Designing a minibinder against a cereblon family protein

Tryptophan is the signature residue of this site. The target, a cereblon family protein from Salidesulfovibrio, presents a cluster of these large aromatic side chains, bordered by other rings and by polar loop residues. The binder was a 65-residue minibinder with three helices. All structures and binding effects described here were predicted by computer, and none was measured in a laboratory.

Target sequence: MPTSQTVETHYLLKGAPEPNRDSPRPEEGLDDGQGGRRVFICRSCGNRITSAAAAMAVNGKHKHTFFNPHGYVFELGCFSSAPGTIRVGPASPEFTWFSGHTWQTLVCGRCNIHIGWHYQADSGSGFYGLILPQVAEVDEDGA

Starting binder sequence: QSLEEEVIEKYVKKYGAKSIGPANMYPAIQMTKRVAKERGIKMSNKEIYKLVFKMFEELIKRAKQ

A model of the two together, with the target as the first chain:
Amino acid sequence: MPTSQTVETHYLLKGAPEPNRDSPRPEEGLDDGQGGRRVFICRSCGNRITSAAAAMAVNGKHKHTFFNPHGYVFELGCFSSAPGTIRVGPASPEFTWFSGHTWQTLVCGRCNIHIGWHYQADSGSGFYGLILPQVAEVDEDGA
Amino acid sequence: QSLEEEVIEKYVKKYGAKSIGPANMYPAIQMTKRVAKERGIKMSNKEIYKLVFKMFEELIKRAKQ
């Protein structure tokens, strides 16, 4: 448990700049889901994209993995809001990953890189699917 | 041959005309960037996305005959 070695090549214990690894669990009640001060920023430009508190489950899961036949793997995190983003282009039902939802391209509101999709159901509910490798989860505190 | 025509041609050759939709946004964006770079054309992200959206619309139309 308290091994300070970096055997996992990609997730360091505490404060690693690596995105999207398990929160370390040395001193906090991790079962509460916490994220009150954690935010996701655009990995390309640092723009604040959303709060970790906006994370939600869709079809029983927060994280959804999709791939295409050409070898691209997409890991999406689902969020109820993404104020740092802009929706661009048309909404479309074609080839949607989430049945009953249209998808619309979502870009970083500052640098406009492709960062995910907004999904909208006929029932009026919607959610944001962020491409997790395109964002970094960080503490919002000033130091 | 226009930039759009070349991107569509190379994209279809590499990925096939059925490579449409959200799973293919990233490779479509990268192909657009590559072709533009080869021509010395600067494109903003918004211009790249417009080309990709137009390409997907055309490929959908072709699939419907």
């Amino acid at each position: 448990m308290p091994t300070s070695q970096t055997v996992e090549t990609h997730y360091l214990l505490k404060g690693a700049p690596e995105p999207n690894r398990d929160s370390p669990r040395p001193e906090e009640g991790l079962d509460d889901g916490q994220g009150g001060r954690r935010v996701f920023i655009c990995r390309s430009c640092g723009n604040r994209i959303t709060s970790a508190a906006a994370a939600m489950a869709v079809n029983g899961k927060h994280k959804h993995t999709f791939f295409n036949p050409h070898g691209y793997v997409f890991e999406l995190g689902c969020f109820s809001s993404a104020p740092g983003t802009i929706r661009v282009g048309p909404a479309s039902p074609e080839f949607t990953w989430f049945s009953g939802h249209t998808w619309q391209t979502l870009v970083c509101g500052r640098c406009n890189i492709h960062i995910g999709w907004h999904y909208q159901a006929d029932s009026g509910s919607g959610f944001y699917g962020l491409i997790l490798p395109q964002v970094a989860e960080v503490d919002e505190d000033g130091a | 041959q226009s930039l759009e025509e070349e991107v569509i041609e190379k994209y279809v050759k590499k990925y096939g005309a059925k490579s449409i939709g959200p799973a293919n946004m990233y490779p479509a964006i990268q192909m657009t960037k590559r072709v533009a770079k080869e021509r010395g054309i600067k494109m903003s992200n918004k211009e790249i996305y417009k080309l990709v959206f137009k390409m997907f619309e055309e490929l959908i139309k072709r699939a419907k005959q």

In the starting model, binder P22, at the beginning of helix 2, lay among target F95, W97, W103 and W117. Binder helix 1 reached target H70, while helix 3 ran across target V88 to P90, T105, V107 and C111 to H114. Each round made one or two replacements in the template, meaning the best design so far, and was judged against it.

Round 1 made the replacement M25Y in binder helix 2, where the methionine had rested on target H114. Scored against the target, the variant showed a predicted loss in affinity. It could not be placed with confidence, so its contacts were unknown. A rigid aromatic ring may have been too bulky for the space the methionine filled.

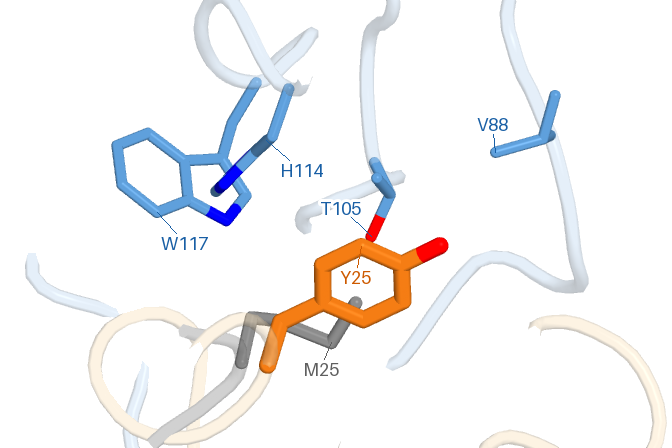
M25Y near target T105, H114 and W117, with the old side chain in gray, the new one in orange and target residues in blue. The close-ups each come from a single predicted structure, whose polar contacts are dashed; a bond that most other predictions lack is treated as absent in the text.

Round 2 tried G21V in the loop before helix 2, where the glycine had only grazed target F95 and W103. Following this replacement, the target was predicted to be bound less well than by the template. No reliable binding geometry emerged. Glycine takes little room and allows backbone angles that valine resists, and either property could have mattered.

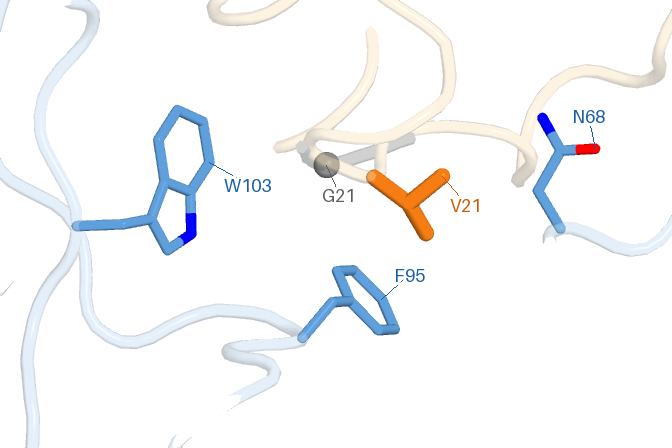
G21V with target N68, F95 and W103.

Round 3 examined P22V, replacing the proline that sat against target F95, W97, W103 and W117. The predicted call was reduced binding. The binder's position was again uncertain. Proline's compact ring stacks well on aromatic faces and suits the start of a helix, and valine probably served neither purpose as well.

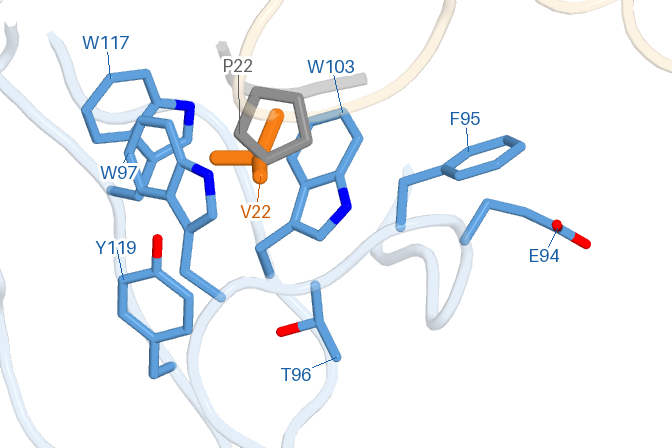
P22V among target F95, W97, W103 and W117.

Round 4 introduced A23N in helix 2. The alanine had touched target N68 and W97, and its backbone had hydrogen-bonded to N68. In this binder, the replacement was a predicted setback for binding. Asparagine can form hydrogen bonds, but without a dependable model of the complex the cause remained unclear.

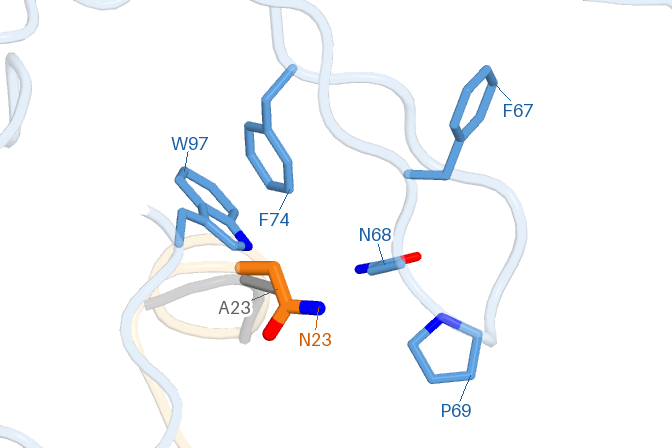
A23N with target N68, F74 and W97.

Round 5 combined P22V and A23T, altering both the proline in the aromatic cluster and the alanine beside target N68 and W97. Association with the target was predicted to be disfavored relative to the template. The variant settled into no trustworthy arrangement. Since P22V had already been a setback alone, little could be concluded about threonine.

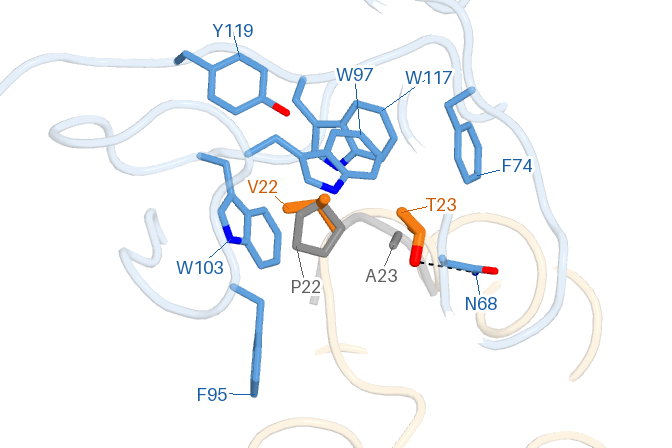
P22V and A23T with target N68, W97, W103 and W117.

Round 6 paired P22V with M25S, replacing the same proline and the methionine on target H114. The pair gave a large predicted loss in affinity, and its placement was unresolved. The drop exceeded that for P22V alone, suggesting that a small polar serine gave up useful nonpolar contact. The starting design remained the template.

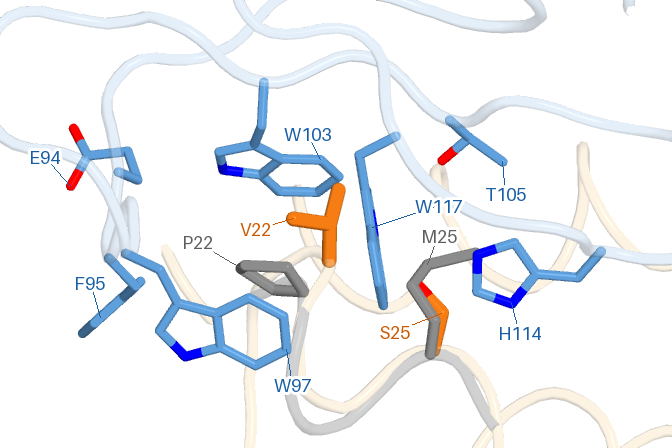
P22V and M25S, laid onto the earlier design's pose, with target W97, W103, H114 and W117.

Round 7 made P27L in helix 2, where the proline had leaned on target Y72. Following it, the target was predicted to be bound far better, and this variant became the template. The leucine still met Y72, but the interface shifted elsewhere. The backbone of binder P22 gained a hydrogen bond to target W117, binder I20 reached target E94, and binder A23 reached target F74. Hydrogen bonds from binder S19 to target H70, and from binder A23 and N24 to target N68, disappeared. The gain may therefore have come from a reseating of the helix more than from leucine's own contact.

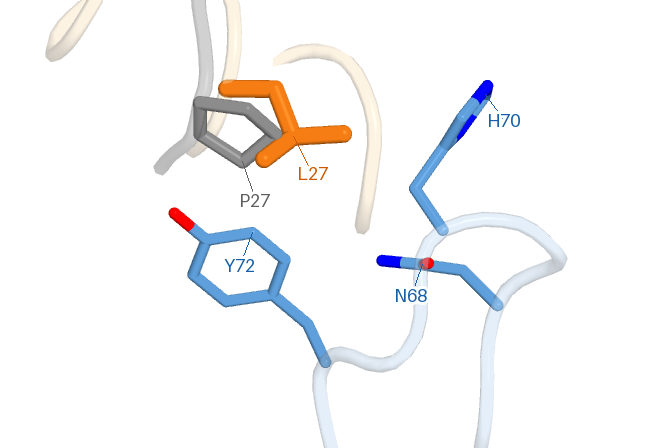
P27L with target N68, H70 and Y72.

Round 8 examined A23D with M25I. In the new template, the alanine touched target N68, F74 and W97, and the methionine lay on target W103. The predicted call was enhanced binding, and both replacements were carried forward. The aspartate kept the alanine's contacts and hydrogen-bonded to N68, while the isoleucine met W103 and T105. Binder S19 came against target F95, although binder I20 and P22 lost it and I20 also left target E94.

A carboxylate can accept a hydrogen bond from an asparagine amide, and negative charge suits the first turn of a helix. That charge, or the different template, might explain the contrast with A23N. Isoleucine offered compact nonpolar surface to the tryptophan. Neither replacement was tried alone, so the credit could not be divided.

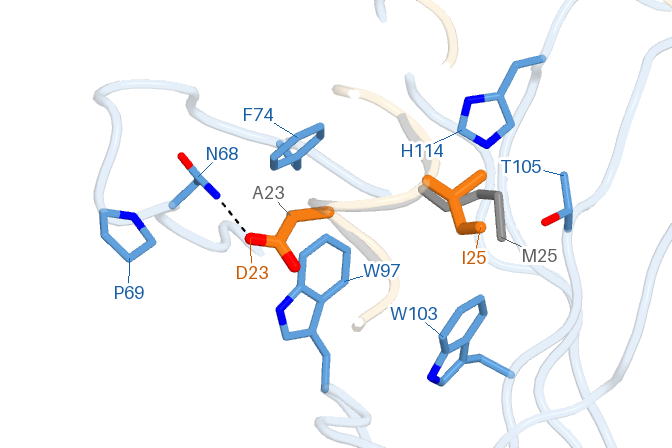
A23D and M25I with target N68, F74, W97, W103 and T105.

Round 9 introduced K14R in helix 1 and G21R in the loop. The lysine had only brushed target H70, and the glycine had scarcely met target E94, F95 and W103. Together they were a large predicted setback. Binder R14 stayed peripheral, while R21 pressed on F95. Binder I20 gained target W103 and binder Y26 gained target I131, but the hydrogen bond from binder P22 to target W117 was lost. Crowding at position 21 was the likelier cause, given G21V, though this pair could not establish it.

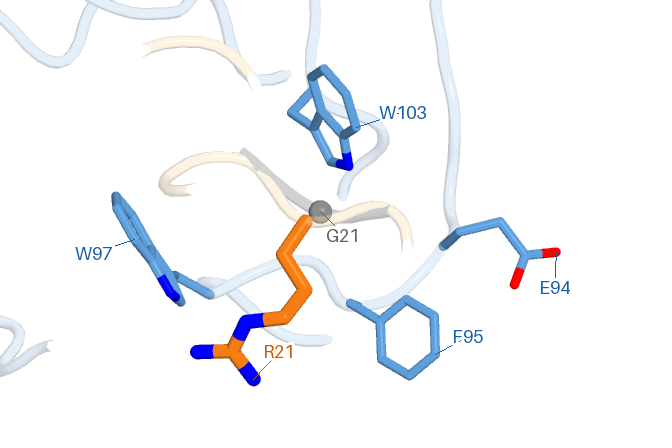
G21R with target E94, F95, W97 and W103.

Round 10 tried L27P, returning the leucine on target Y72 to proline. For this binder, association was predicted to be favored over the template, and the proline was carried forward. It kept the Y72 contact. Binder I20 regained target E94 and F95, and binder P22 regained F95, which binder S19 released. With D23 and I25 present, proline apparently seated this segment better against the aromatic cluster. The preference at position 27 had thus reversed when its neighbors changed.

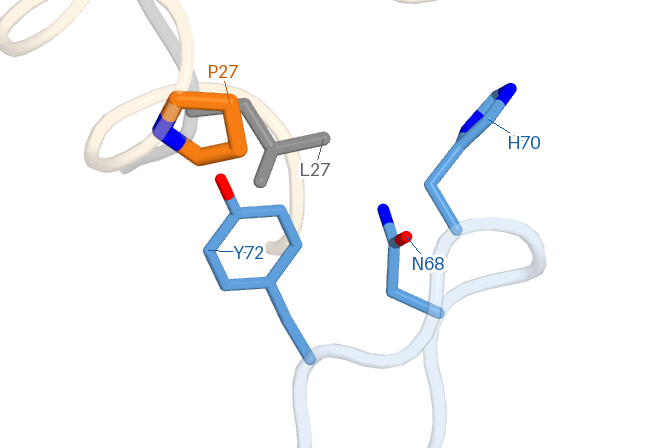
L27P with target N68, H70 and Y72.

Round 11 combined Y15F and P27V. The helix 1 tyrosine had rested on target H70 and hydrogen-bonded to target Y72, which the proline also touched. The variant showed a predicted loss in affinity. Phenylalanine kept H70 but lacked the hydroxyl for the hydrogen bond, and valine kept Y72. Farther away, binder I25 left target H114 and binder F56 left target W103. Either replacement could have loosened the fit.

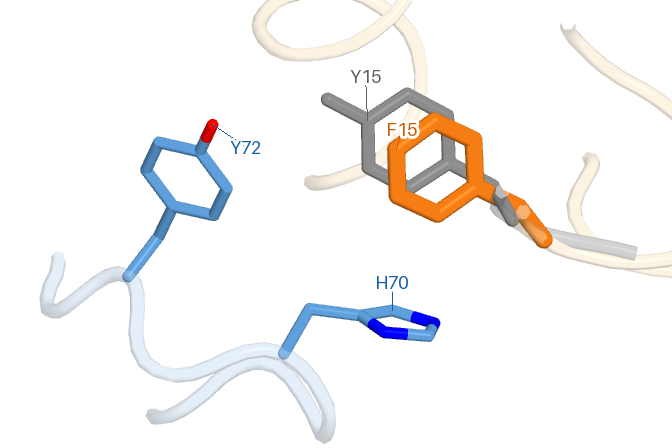
Y15F with target H70 and Y72.

Round 12 made G21N, again replacing the glycine that skimmed target E94, F95 and W103. Following it, the target was predicted to be bound far less well. The asparagine lay on F95, but hydrogen bonds from binder P22 to target W117 and from binder Y15 to target Y72 were lost, as was the contact of binder I20 with E94. Nonpolar, charged and polar replacements had all accompanied losses here, suggesting that the loop needed glycine's small size or backbone freedom.

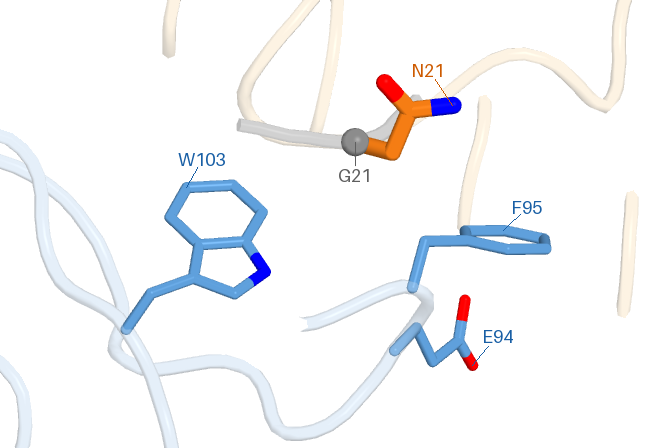
G21N with target E94, F95 and W103.

Round 13 examined K10R in helix 1, where the lysine had no lasting contact with the target. The predicted call was essentially unchanged binding, and the template was kept. The arginine made no stable contact either, as was reasonable for an exchange of positive side chains away from the interface.

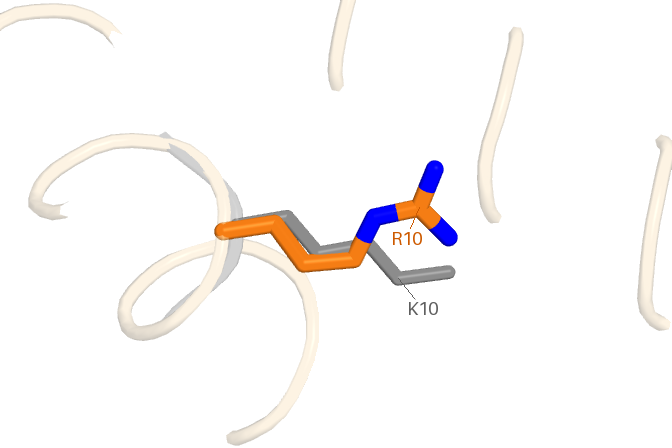
K10R, with no target residue close enough to be drawn.

Round 14 introduced Y26Q in helix 2, where the tyrosine had lain against target Y72 and F74. It was a roughly neutral change for predicted binding and was not adopted. Glutamine kept both contacts and reached target H114 with a hydrogen bond. The backbone of binder D23 also bonded to target N68, while binder Y15 lost its bond to Y72. The gains and losses may have balanced, so new hydrogen bonds were no guarantee of improvement.

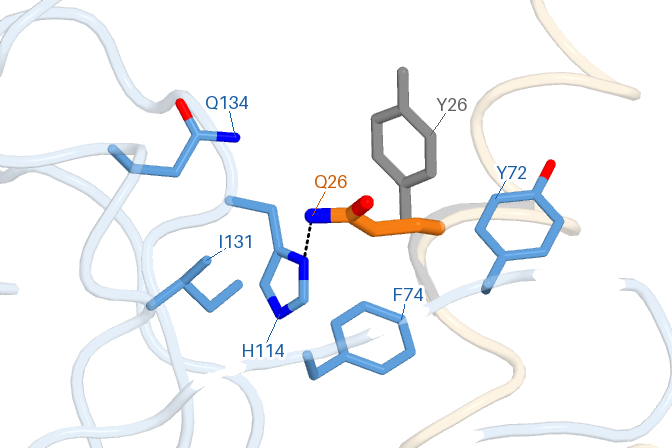
Y26Q with target Y72, F74 and H114.

Round 15 tried I25V at the isoleucine that now touched target W103 and H114. Association was predicted to be about on par with the template, which stayed in place. Valine preserved both contacts, suggesting that a compact, branched nonpolar side chain sufficed without isoleucine's extra carbon.

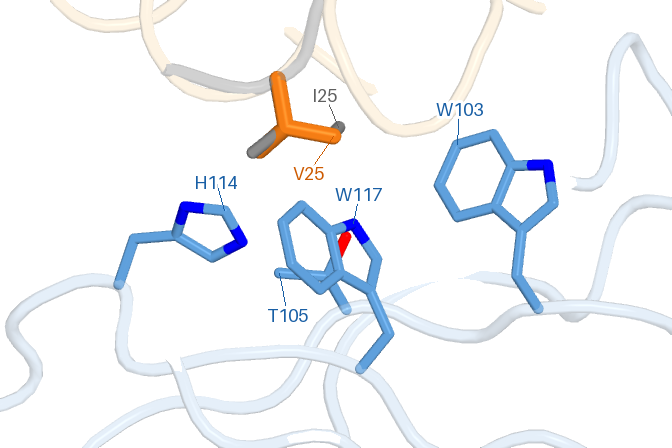
I25V with target W103, T105, H114 and W117.

Round 16 made D23I, replacing the aspartate that hydrogen-bonded to target N68 and touched target F74 and W97. The variant showed a large predicted loss in affinity. Isoleucine met target F67, N68 and F74 but lost W97 and could not supply the side-chain hydrogen bond. Binder Y15 also lost its bond to target Y72. Despite the surrounding rings, this position seemed to suit a short, charged acceptor better than added nonpolar bulk.

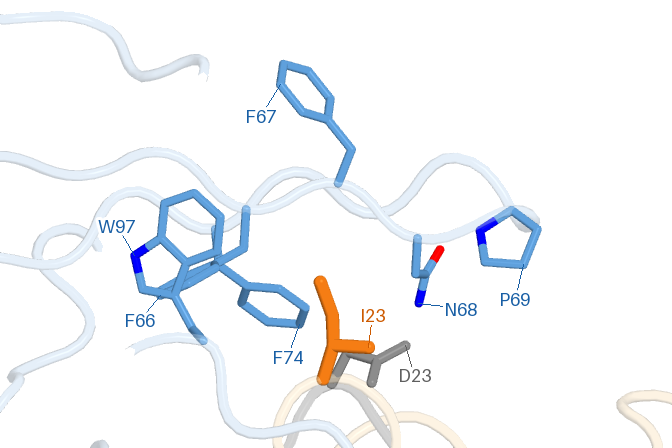
D23I with target F67, N68, F74 and W97.

Round 17 paired I20Y with D23Y. The loop isoleucine had rested on target E94 and F95, and the aspartate had bonded to target N68 beside F74 and W97. Following these replacements, the target was predicted to be bound far less well. Both tyrosines kept the old packing partners, and Y23 added target P69, but the N68 hydrogen bond vanished. Binder Y15 lost its bond to target Y72, and binder Y26 left F74. The result agreed with D23I, although a contribution from I20Y could not be excluded.

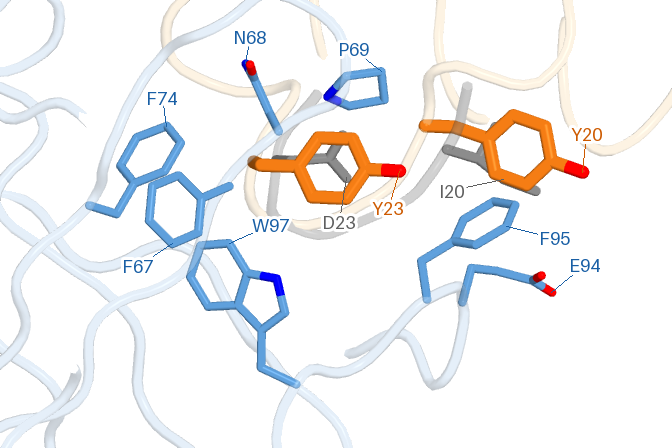
I20Y and D23Y with target N68, P69, F74, E94, F95 and W97.

The best design overall came from round 10 and differed from the start only by A23D and M25I. It was predicted to bind far better than the starting design, with a confidently modelled interface.

Final binder sequence: QSLEEEVIEKYVKKYGAKSIGPDNIYPAIQMTKRVAKERGIKMSNKEIYKLVFKMFEELIKRAKQ

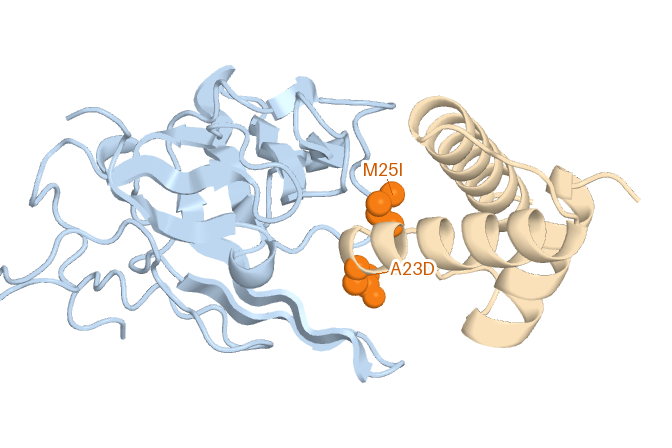
The whole final complex, with the target in pale blue, the binder in pale orange and the side chains that differ from the start as orange spheres.

For this target, the predictions favored a proline at binder position 22, nested among target F95, W97, W103 and W117, with a glycine just before it. They favored aspartate at binder 23 to bond with target N68, together with a compact nonpolar residue, isoleucine or valine, at binder 25 against target W103 and H114. With that pair present, proline was preferred to leucine at binder 27 beside target Y72. Binder 26 accepted tyrosine or glutamine, and tyrosine at binder 15 was worth keeping, though it was never tested alone.

The remaining modelled contacts came from binder I20 on target E94 and F95, binder I29 on target H114, and helix 3. There, binder N45 and Y49 hydrogen-bonded to the backbone of the target's C111 to H114 loop, while binder F53, F56 and I60 supplied nonpolar packing. The helix 3 residues were never varied, so their preferences remained open. The predictions argued against adding a side chain at binder 21, giving up the proline at 22, placing bulky nonpolar or aromatic groups at 23, and putting a large ring or, less certainly, a small polar residue at 25.